# Fitting a nanobody to the DNA polymerase III chi subunit

This site on the DNA polymerase III chi subunit from Oceanospirillaceae poses a problem of mixed chemistry. Tryptophan, phenylalanine and proline rings lie among acidic side chains and loop backbone, so a binder has to cover greasy surface while accommodating polar groups that would otherwise bond with water.

Target sequence: MSRADYYILADADPDSRELFLCRLCEKILGLGLNIYIHMPSESDAERLDQRLWAFRPDAFVPHVILGDKPSAPIEIGHGEQRPEHREVFINLALSLPEDAFEFQRIVEIVVQDADVLEATRQNYQRCRDRGVELHRTDMR

Starting nanobody, 116 residues: QLQLVESGGGLVQAGGSLRLSCTASGSTFAMGWFRQGPGKEREFVAVIVWGSGRTYYVDSVKGRFTISRDNAKNTLYLQMNSLKSEDTAVYYCAALTATYPKFPYWGKGTRVTVSS

Computed backbone of the complex, before any changes:
């Protein structure tokens, strides 16, 4: 049963979005779910890979770049390659990839940036049109 | 319960070197070092992913510190060169296990003091 979770943050900047992402990953891992994080580019994926090791003084988040061995419960990618699981798809690109709808749960993190707001509105409508169960959490 | 035992801390002059060790009681997915300076929050220093050998460093230590491992001994090392007074901290070993990858284990820490 596919669902999409939209987290609406008060902040506009990319750093706030990534900090929230790191905390959200810890929560999802606590539920026993595997995570694929979709980035807009290879350089963005590499930046996140480094940041997840260091995002909080008391956190140590298990992750790898998708394709690295051994795998980890959090896999970071871009482009068309996907993990073997279909559990959680966290989208940090503007457009939601079509194959995200194959996952049990889609997650989008919405900051108050004009491009992100426009893109996530379009992505939200695509989820609605497909009959995906939609959930919103207003963190503002 | 994974146990982590750090050693190798001490007093060293600026510009000097020191090697930290951390032995894990079992298999790990990744091991790393964090540090907490006087009046500061704990911060990430370096990590090695055990299987792949991939390493990551905080920018302030790149080129000066080297993280490494001995797979046979389940031992993590941090070689610290060109030490500066700002490297003074308690250094904590951290580990993620393959069985419990969702939360880290922490050592008790080892103190490093860099005198000017």
């Amino acid at each position: 049963m596919s669902r999409a979770d939209y987290y609406i943050l008060a902040d506009a900047d990319p750093d706030s979005r990534e900090l929230f992402l790191c905390r959200l990953c810890e929560k999802i891992l606590g539920l026993g779910l595997n995570i694929y994080i979709h980035m807009p580019s290879e350089s963005d994926a590499e930046r996140l890979d480094q940041r997840l090791w260091a995002f909080r003084p008391d956190a140590f988040v298990p992750h790898v770049i998708l394709g690295d061995k051994p795998s980890a419960p959090i896999e970071i990618g871009h482009g068309e390659q996907r993990p073997e699981h279909r559990e959680v798809f966290i989208n940090l690109a503007l457009s939601l990839p079509e194959d995200a709808f194959e996952f049990q749960r889609i997650v989008e993190i919405v900051v108050q940036d004009a491009d992100v707001l426009e893109a996530t509105r379009q992505n939200y409508q695509r989820c609605r049109d497909r009959g995906v169960e939609l959930h919103r959490t207003d963190m503002r | 319960q994974l146990q982590l035992v750090e050693s190798g801390g001490g007093l060293v002059q600026a510009g000097g070197s020191l090697r930290l060790s951390c032995t894990a009681s079992g298999s790990t997915f990744a091991m790393g070092w964090f540090r907490q300076g006087p009046g500061k929050e704990r911060e990430f220093v370096a990590v090695i992913v055990w299987g792949s050998g991939r390493t990551y460093y905080v920018d302030s230590v790149k080129g000066r510190f080297t993280i490494s491992r001995d797979n046979a001994k389940n031992t993590l090392y941090l070689q610290m060169n060109s030490l500066k007074s700002e490297d003074t901290a308690v250094y904590y070993c951290a580990a993620l296990t393959a069985t419990y990858p969702k939360f880290p284990y922490w050592g008790k820490g080892t103190r490093v003091t860099v005198s000017s």

All structures and changes in binding described here are computational predictions, not experimental observations. Numbering runs sequentially along each chain and follows no antibody scheme. Mutations are always in the nanobody, and each round is compared with the working design, the best so far.

At the start, the nanobody's framework and binding loops (CDR1, CDR2 and CDR3) share the interface. Its A30, F44, V47, V49 and Y56 gather around target W53, while its F34, V47, A94, L96 and P104 meet target F60.

1. F103Y adds a hydroxyl to a CDR3 ring that has no steady contact with the target. The mutation is predicted to stabilize the complex and joins the working design. Y103 finds no lasting partner either, and nanobody P101 loses contact with target P73, so the contacts do not explain the gain.

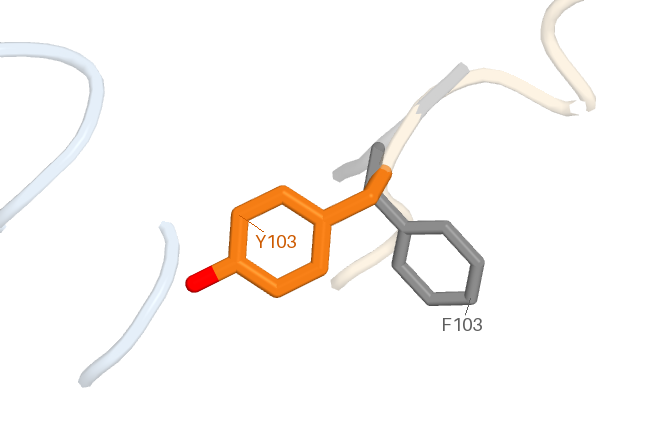
F103Y, with the old side chain gray and the new one orange; target residues, blue in the close-ups, are too distant to appear here. Only one of the repeated predictions is pictured each time, with dashes for its possible hydrogen bonds; the text counts only contacts that most of the models share.

2. L96K puts a charge on a CDR3 position that rests against target W53, F60 and P62. It comes out far behind in the prediction and is dropped. No reliable pose emerges, plausibly because burying lysine among these rings strips it of water without compensation.

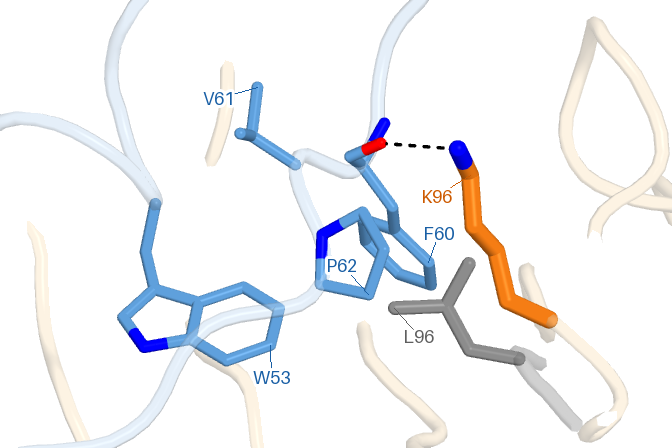
L96K beside target W53, F60, V61 and P62.

3. L96I moves the branch point of the same leucine, which lies against target W53, F60 and P62. Predicted stability is essentially unchanged, and L96 stays. Isoleucine reaches the same partners, suggesting that a similar hydrocarbon can serve in this setting.

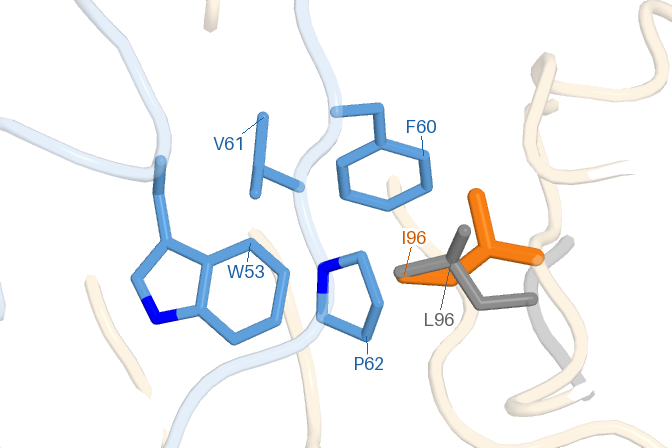
L96I with target W53, F60, V61 and P62.

4. G32I adds a branched side chain to the strand after CDR1, where glycine only grazes target F60. The variant falls behind in the prediction and is set aside. I32 reaches target W53, but nanobody V47 and A94 lose F60, as though the added bulk displaces existing packing.

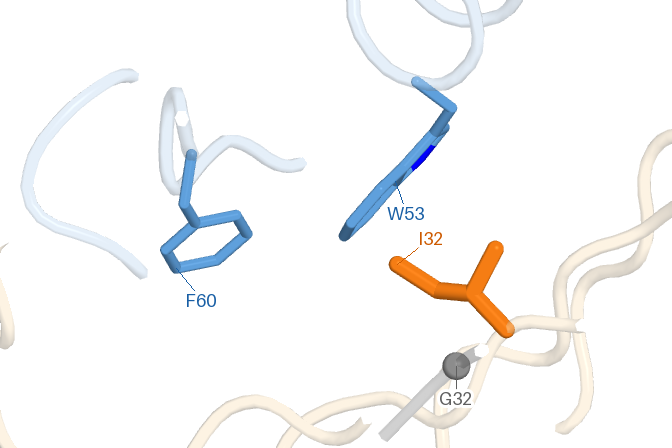
G32I near target W53 and F60.

5. G32R gives that glycine, at the fringe of target F60, a long, charged side chain. The prediction comes out about level, so G32 remains. R32 hydrogen-bonds to the backbone of target W53, and nanobody F29, R54 and P104 gain contacts with target W53, I65 and D58, respectively. However, nanobody F34, V47 and A94 all lose F60, and the gains and losses appear to cancel.

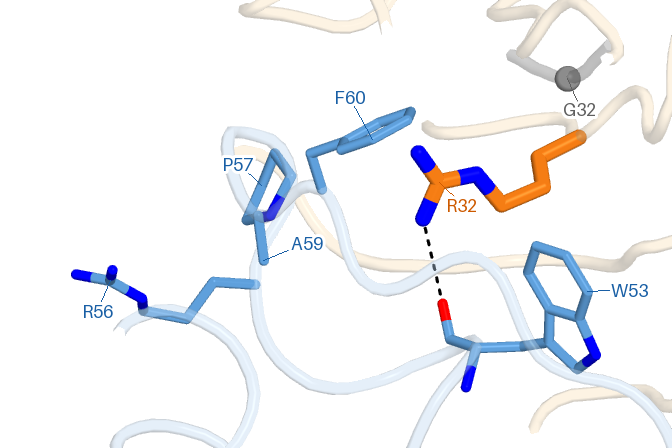
G32R among target W53, R56, P57, A59 and F60.

6. Y100I replaces a CDR3 ring that leans on target L29 and P73. This is predicted to destabilize the complex, and tyrosine is kept. I100 merely brushes target G32, probably because it is too short to reach the surface that the ring covers.

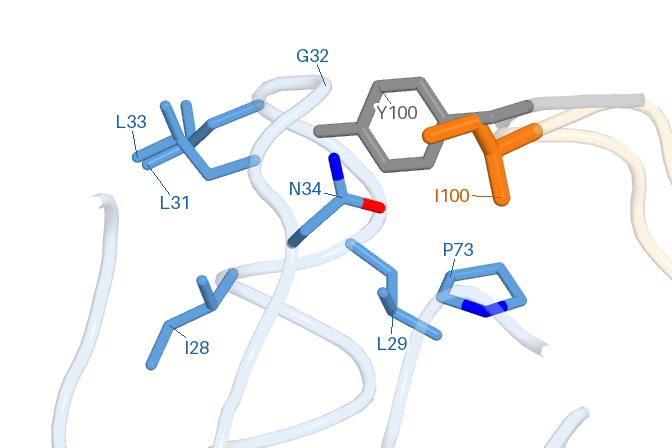
Y100I with nearby target residues including L29, L31, G32 and P73.

7. L96R substitutes arginine for the leucine touching target W53, F60 and P62. It comes out behind in the prediction and is not adopted. R96 keeps F60 and P62 and hydrogen-bonds to the backbone of target A59 and F60, but loses W53. The new bonds apparently cannot repay the lost packing and the burial of a charge.

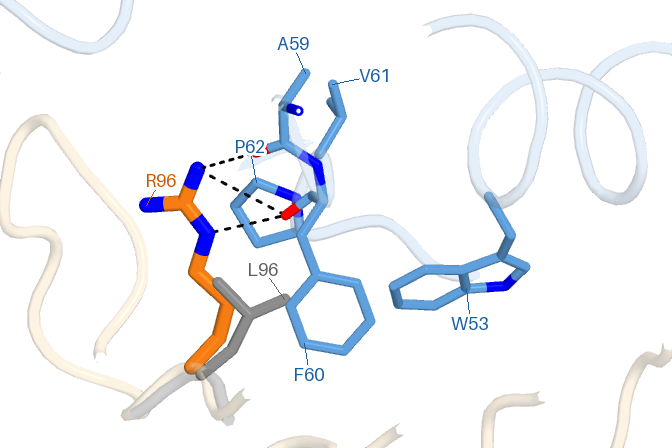
L96R beside target W53, A59, F60, V61 and P62.

8. P104Q exchanges a CDR3 proline lying against target F60 for a flexible amide. The mutation is predicted to stabilize the complex greatly and is carried forward with F103Y. Q104 still touches F60 and now hydrogen-bonds to its backbone. Nanobody Y100 gains target L31, and Y103 gains target L29 and P62, although the salt bridge from nanobody R54 to target D68 disappears. The new bond probably helps, and removing proline's constraint may let the loop settle more closely.

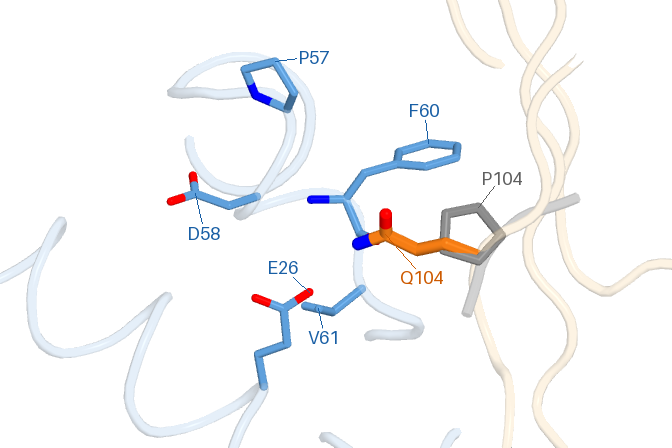
P104Q with target E26, P57, D58, F60 and V61.

9. Q104N shortens the amide that touches target F60 and bonds to its backbone. The prediction puts it behind, so Q104 stays. N104 keeps the hydrogen bond and contacts target A59 and F60, but nanobody F29 loses target P62. A shorter reach may force small adjustments that cost packing elsewhere.

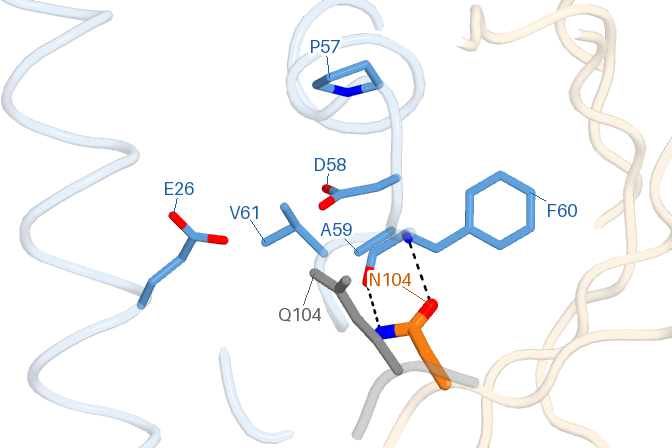
Q104N near target residues including D58, A59 and F60.

10. V47F enlarges a residue at the base of CDR2 that currently touches target W53. A large destabilization is predicted, and valine is retained. F47 contacts both W53 and F60, and nanobody R54 gains a salt bridge to target D49. These additions do not explain the setback, though crowding of the target's rings is possible.

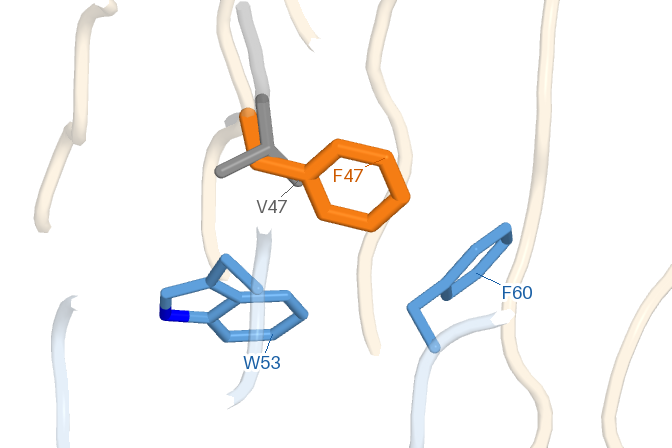
V47F against target W53 and F60.

11. Y103W enlarges the CDR3 ring that now rests on target L29, P62 and P73. The variant lands far behind in the prediction and is discarded. The pose shifts, with W103 meeting target W53 and D58 instead. Nanobody F29 trades target P62 and A72 for F60, nanobody F34 loses F60, and R54 regains target D68. Tryptophan seems not to fit the tyrosine's niche.

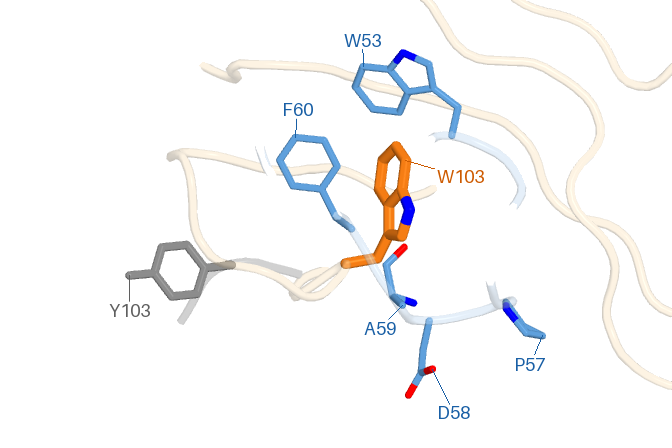
Y103W, with the old binder laid onto the new pose, beside target W53, P57, D58, A59 and F60.

12. A95L lengthens a residue at the start of CDR3 that has only glancing contact with target F60. It is predicted to destabilize the complex, leaving A95 in place. L95 makes no persistent target contact, so its bulk may disturb the loop's base while offering nothing in return.

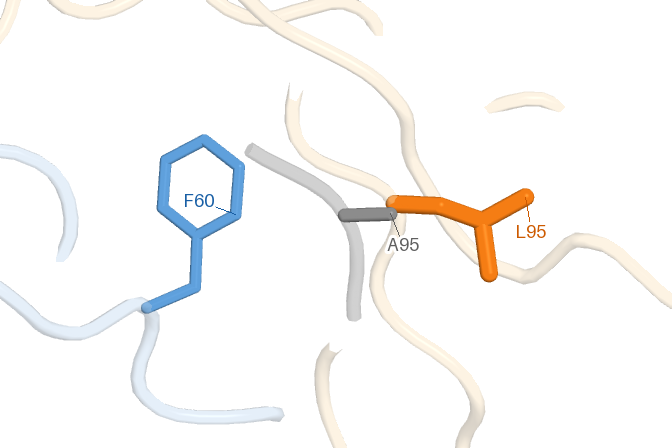
A95L near target F60.

13. Q104L swaps the amide that touches and hydrogen-bonds to target F60 for a hydrocarbon. Leucine comes out behind in the prediction and is not kept. It lies against target A59 and F60 but cannot make the side-chain hydrogen bond. Together with Q104N, this suggests that both the polar tip and its reach matter.

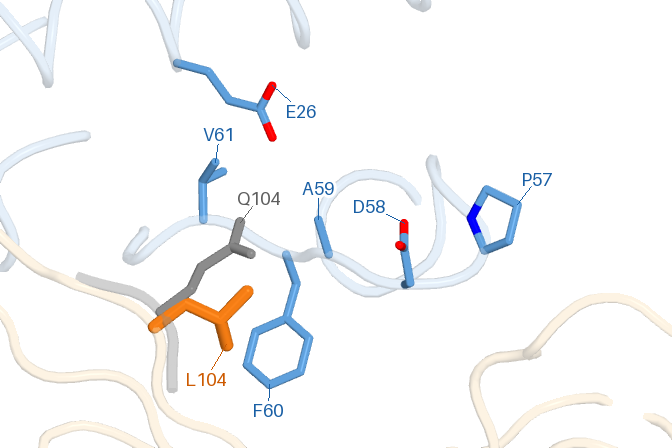
Q104L near target residues including D58, A59 and F60.

14. A94K introduces lysine just before CDR3, where alanine sits against target F60. The complex is predicted to be strongly destabilized, and A94 stays. K94 keeps F60 and hydrogen-bonds to the backbone of target D58. Nanobody R54 and A98 gain target D68 and P73, respectively, while F29 loses target P70. Confining a long, charged side chain beside F60 probably outweighs the gains.

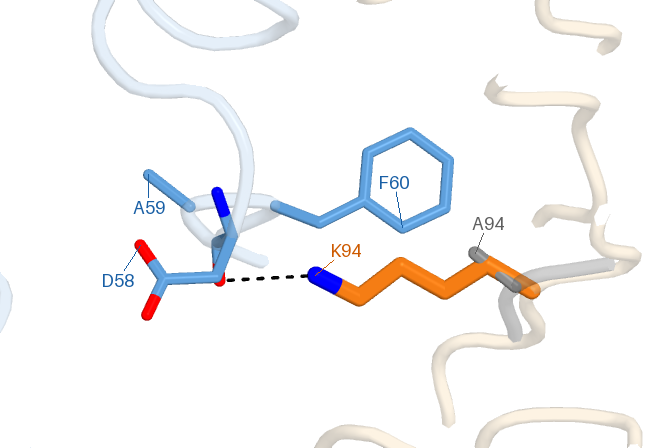
A94K with target D58, A59 and F60.

15. A30F places a ring in CDR1, where alanine's methyl group meets target W53. It finishes far behind in the prediction and is dropped. The nanobody can no longer be placed with confidence, possibly because W53 leaves no room for another ring.

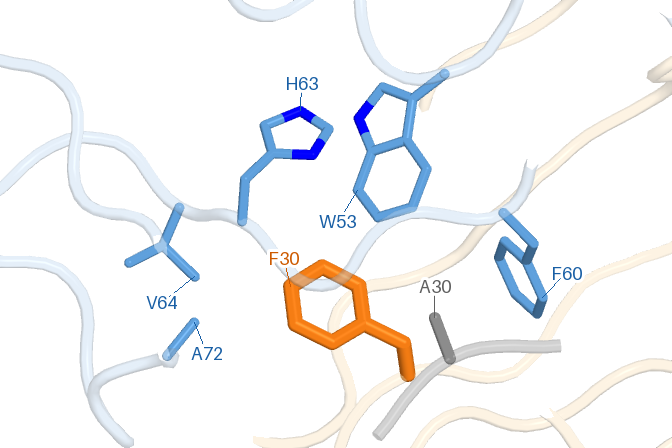
A30F among target W53, F60, H63, V64 and A72.

16. A30L gives that same alanine, next to target W53, a branched aliphatic side chain. This too is predicted to destabilize the complex severely, so A30 remains. Again the pose is uncertain, which points to size rather than aromatic character as the likely difficulty.

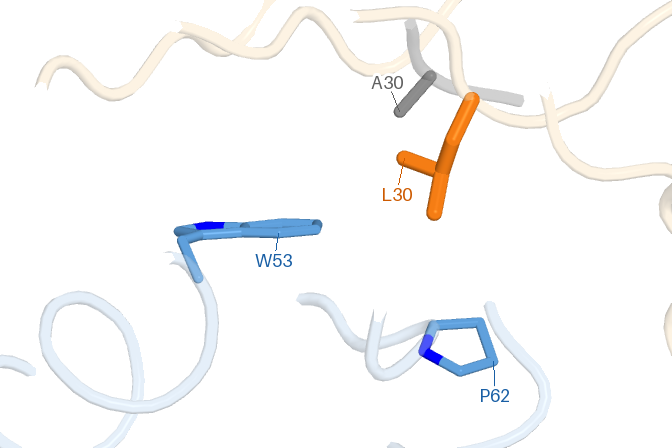
A30L beside target W53 and P62.

17. G51W adds a large ring to CDR2, where glycine skims target K69 and P70. The prediction places it far behind, and glycine is retained. W51 rests on K69, and nanobody R54 recovers its salt bridge with target D68. These contacts do not account for the loss; the turn may need glycine's backbone freedom.

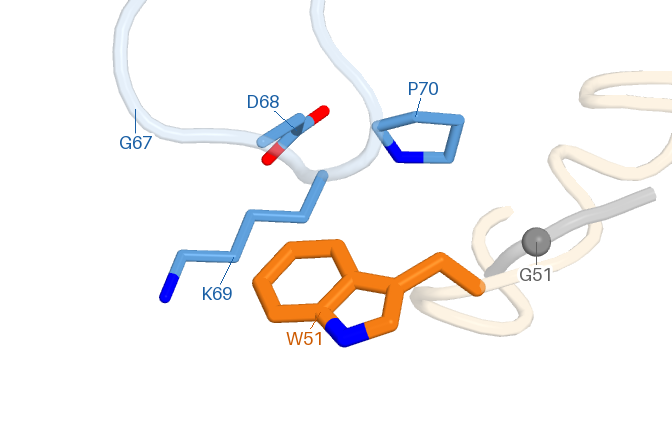
G51W with target G67, D68, K69 and P70.

18. L96I is tried in the design carrying Q104, where the leucine touches target W53, F60, V61 and P62. It comes out behind in the prediction, and L96 stays. I96 misses V61, nanobody F29 loses target P62, and Y100 loses target L31 and G32, although R54 regains target D68. A swap that is neutral in round 3 now carries a cost, perhaps because the resettled loop demands a more exact shape.

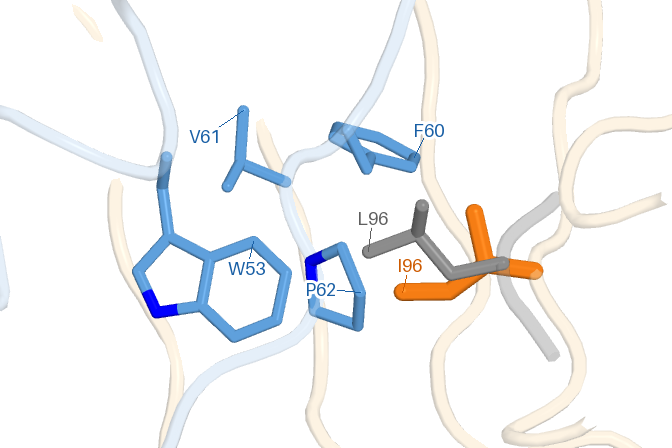
L96I in the Q104 design, with target W53, F60, V61 and P62.

The best design overall is the one from round 8, carrying F103Y and P104Q. It comes out far ahead of the starting nanobody in the prediction, and its interface is modelled with confidence.

Final sequence: QLQLVESGGGLVQAGGSLRLSCTASGSTFAMGWFRQGPGKEREFVAVIVWGSGRTYYVDSVKGRFTISRDNAKNTLYLQMNSLKSEDTAVYYCAALTATYPKYQYWGKGTRVTVSS

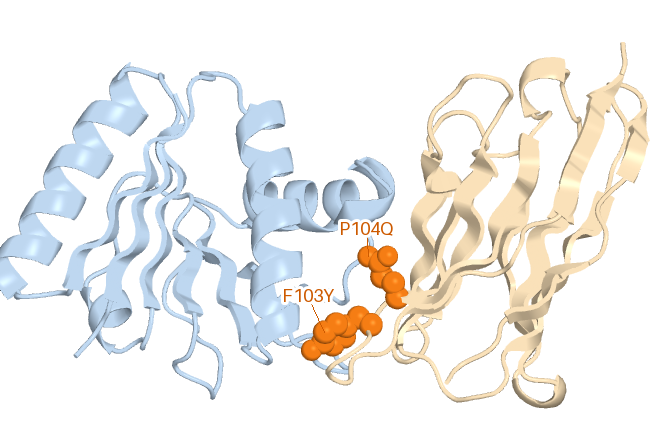
The final complex, with the target pale blue, the nanobody pale orange, and the F103Y and P104Q side chains as orange spheres.

The predictions favor a snug, uncharged surface around target W53, F60 and P62. Nanobody L96 spans these residues, supported by the rings of F29, F34, F44 and W106 and the compact A30, V47, V49 and A94. Beside this core, they favor tyrosine at nanobody position 103, against target L29, P62 and P73, and at position 100, against target L31 and G32. Position 104 does best with glutamine, whose amide reaches the backbone of target F60. Further hydrogen bonds in the final model join nanobody Y100 to the backbone of target G30, and nanobody Y56 to target D49.

The predictions argue against positive charge at nanobody positions 94 and 96, bulky hydrophobic replacements at 30, 32, 47, 51 and 95, and tryptophan at 103. Extra hydrogen bonds or salt bridges do not reliably improve predicted binding. The polar contact that is favored here is one that leaves the packing around the target's rings intact.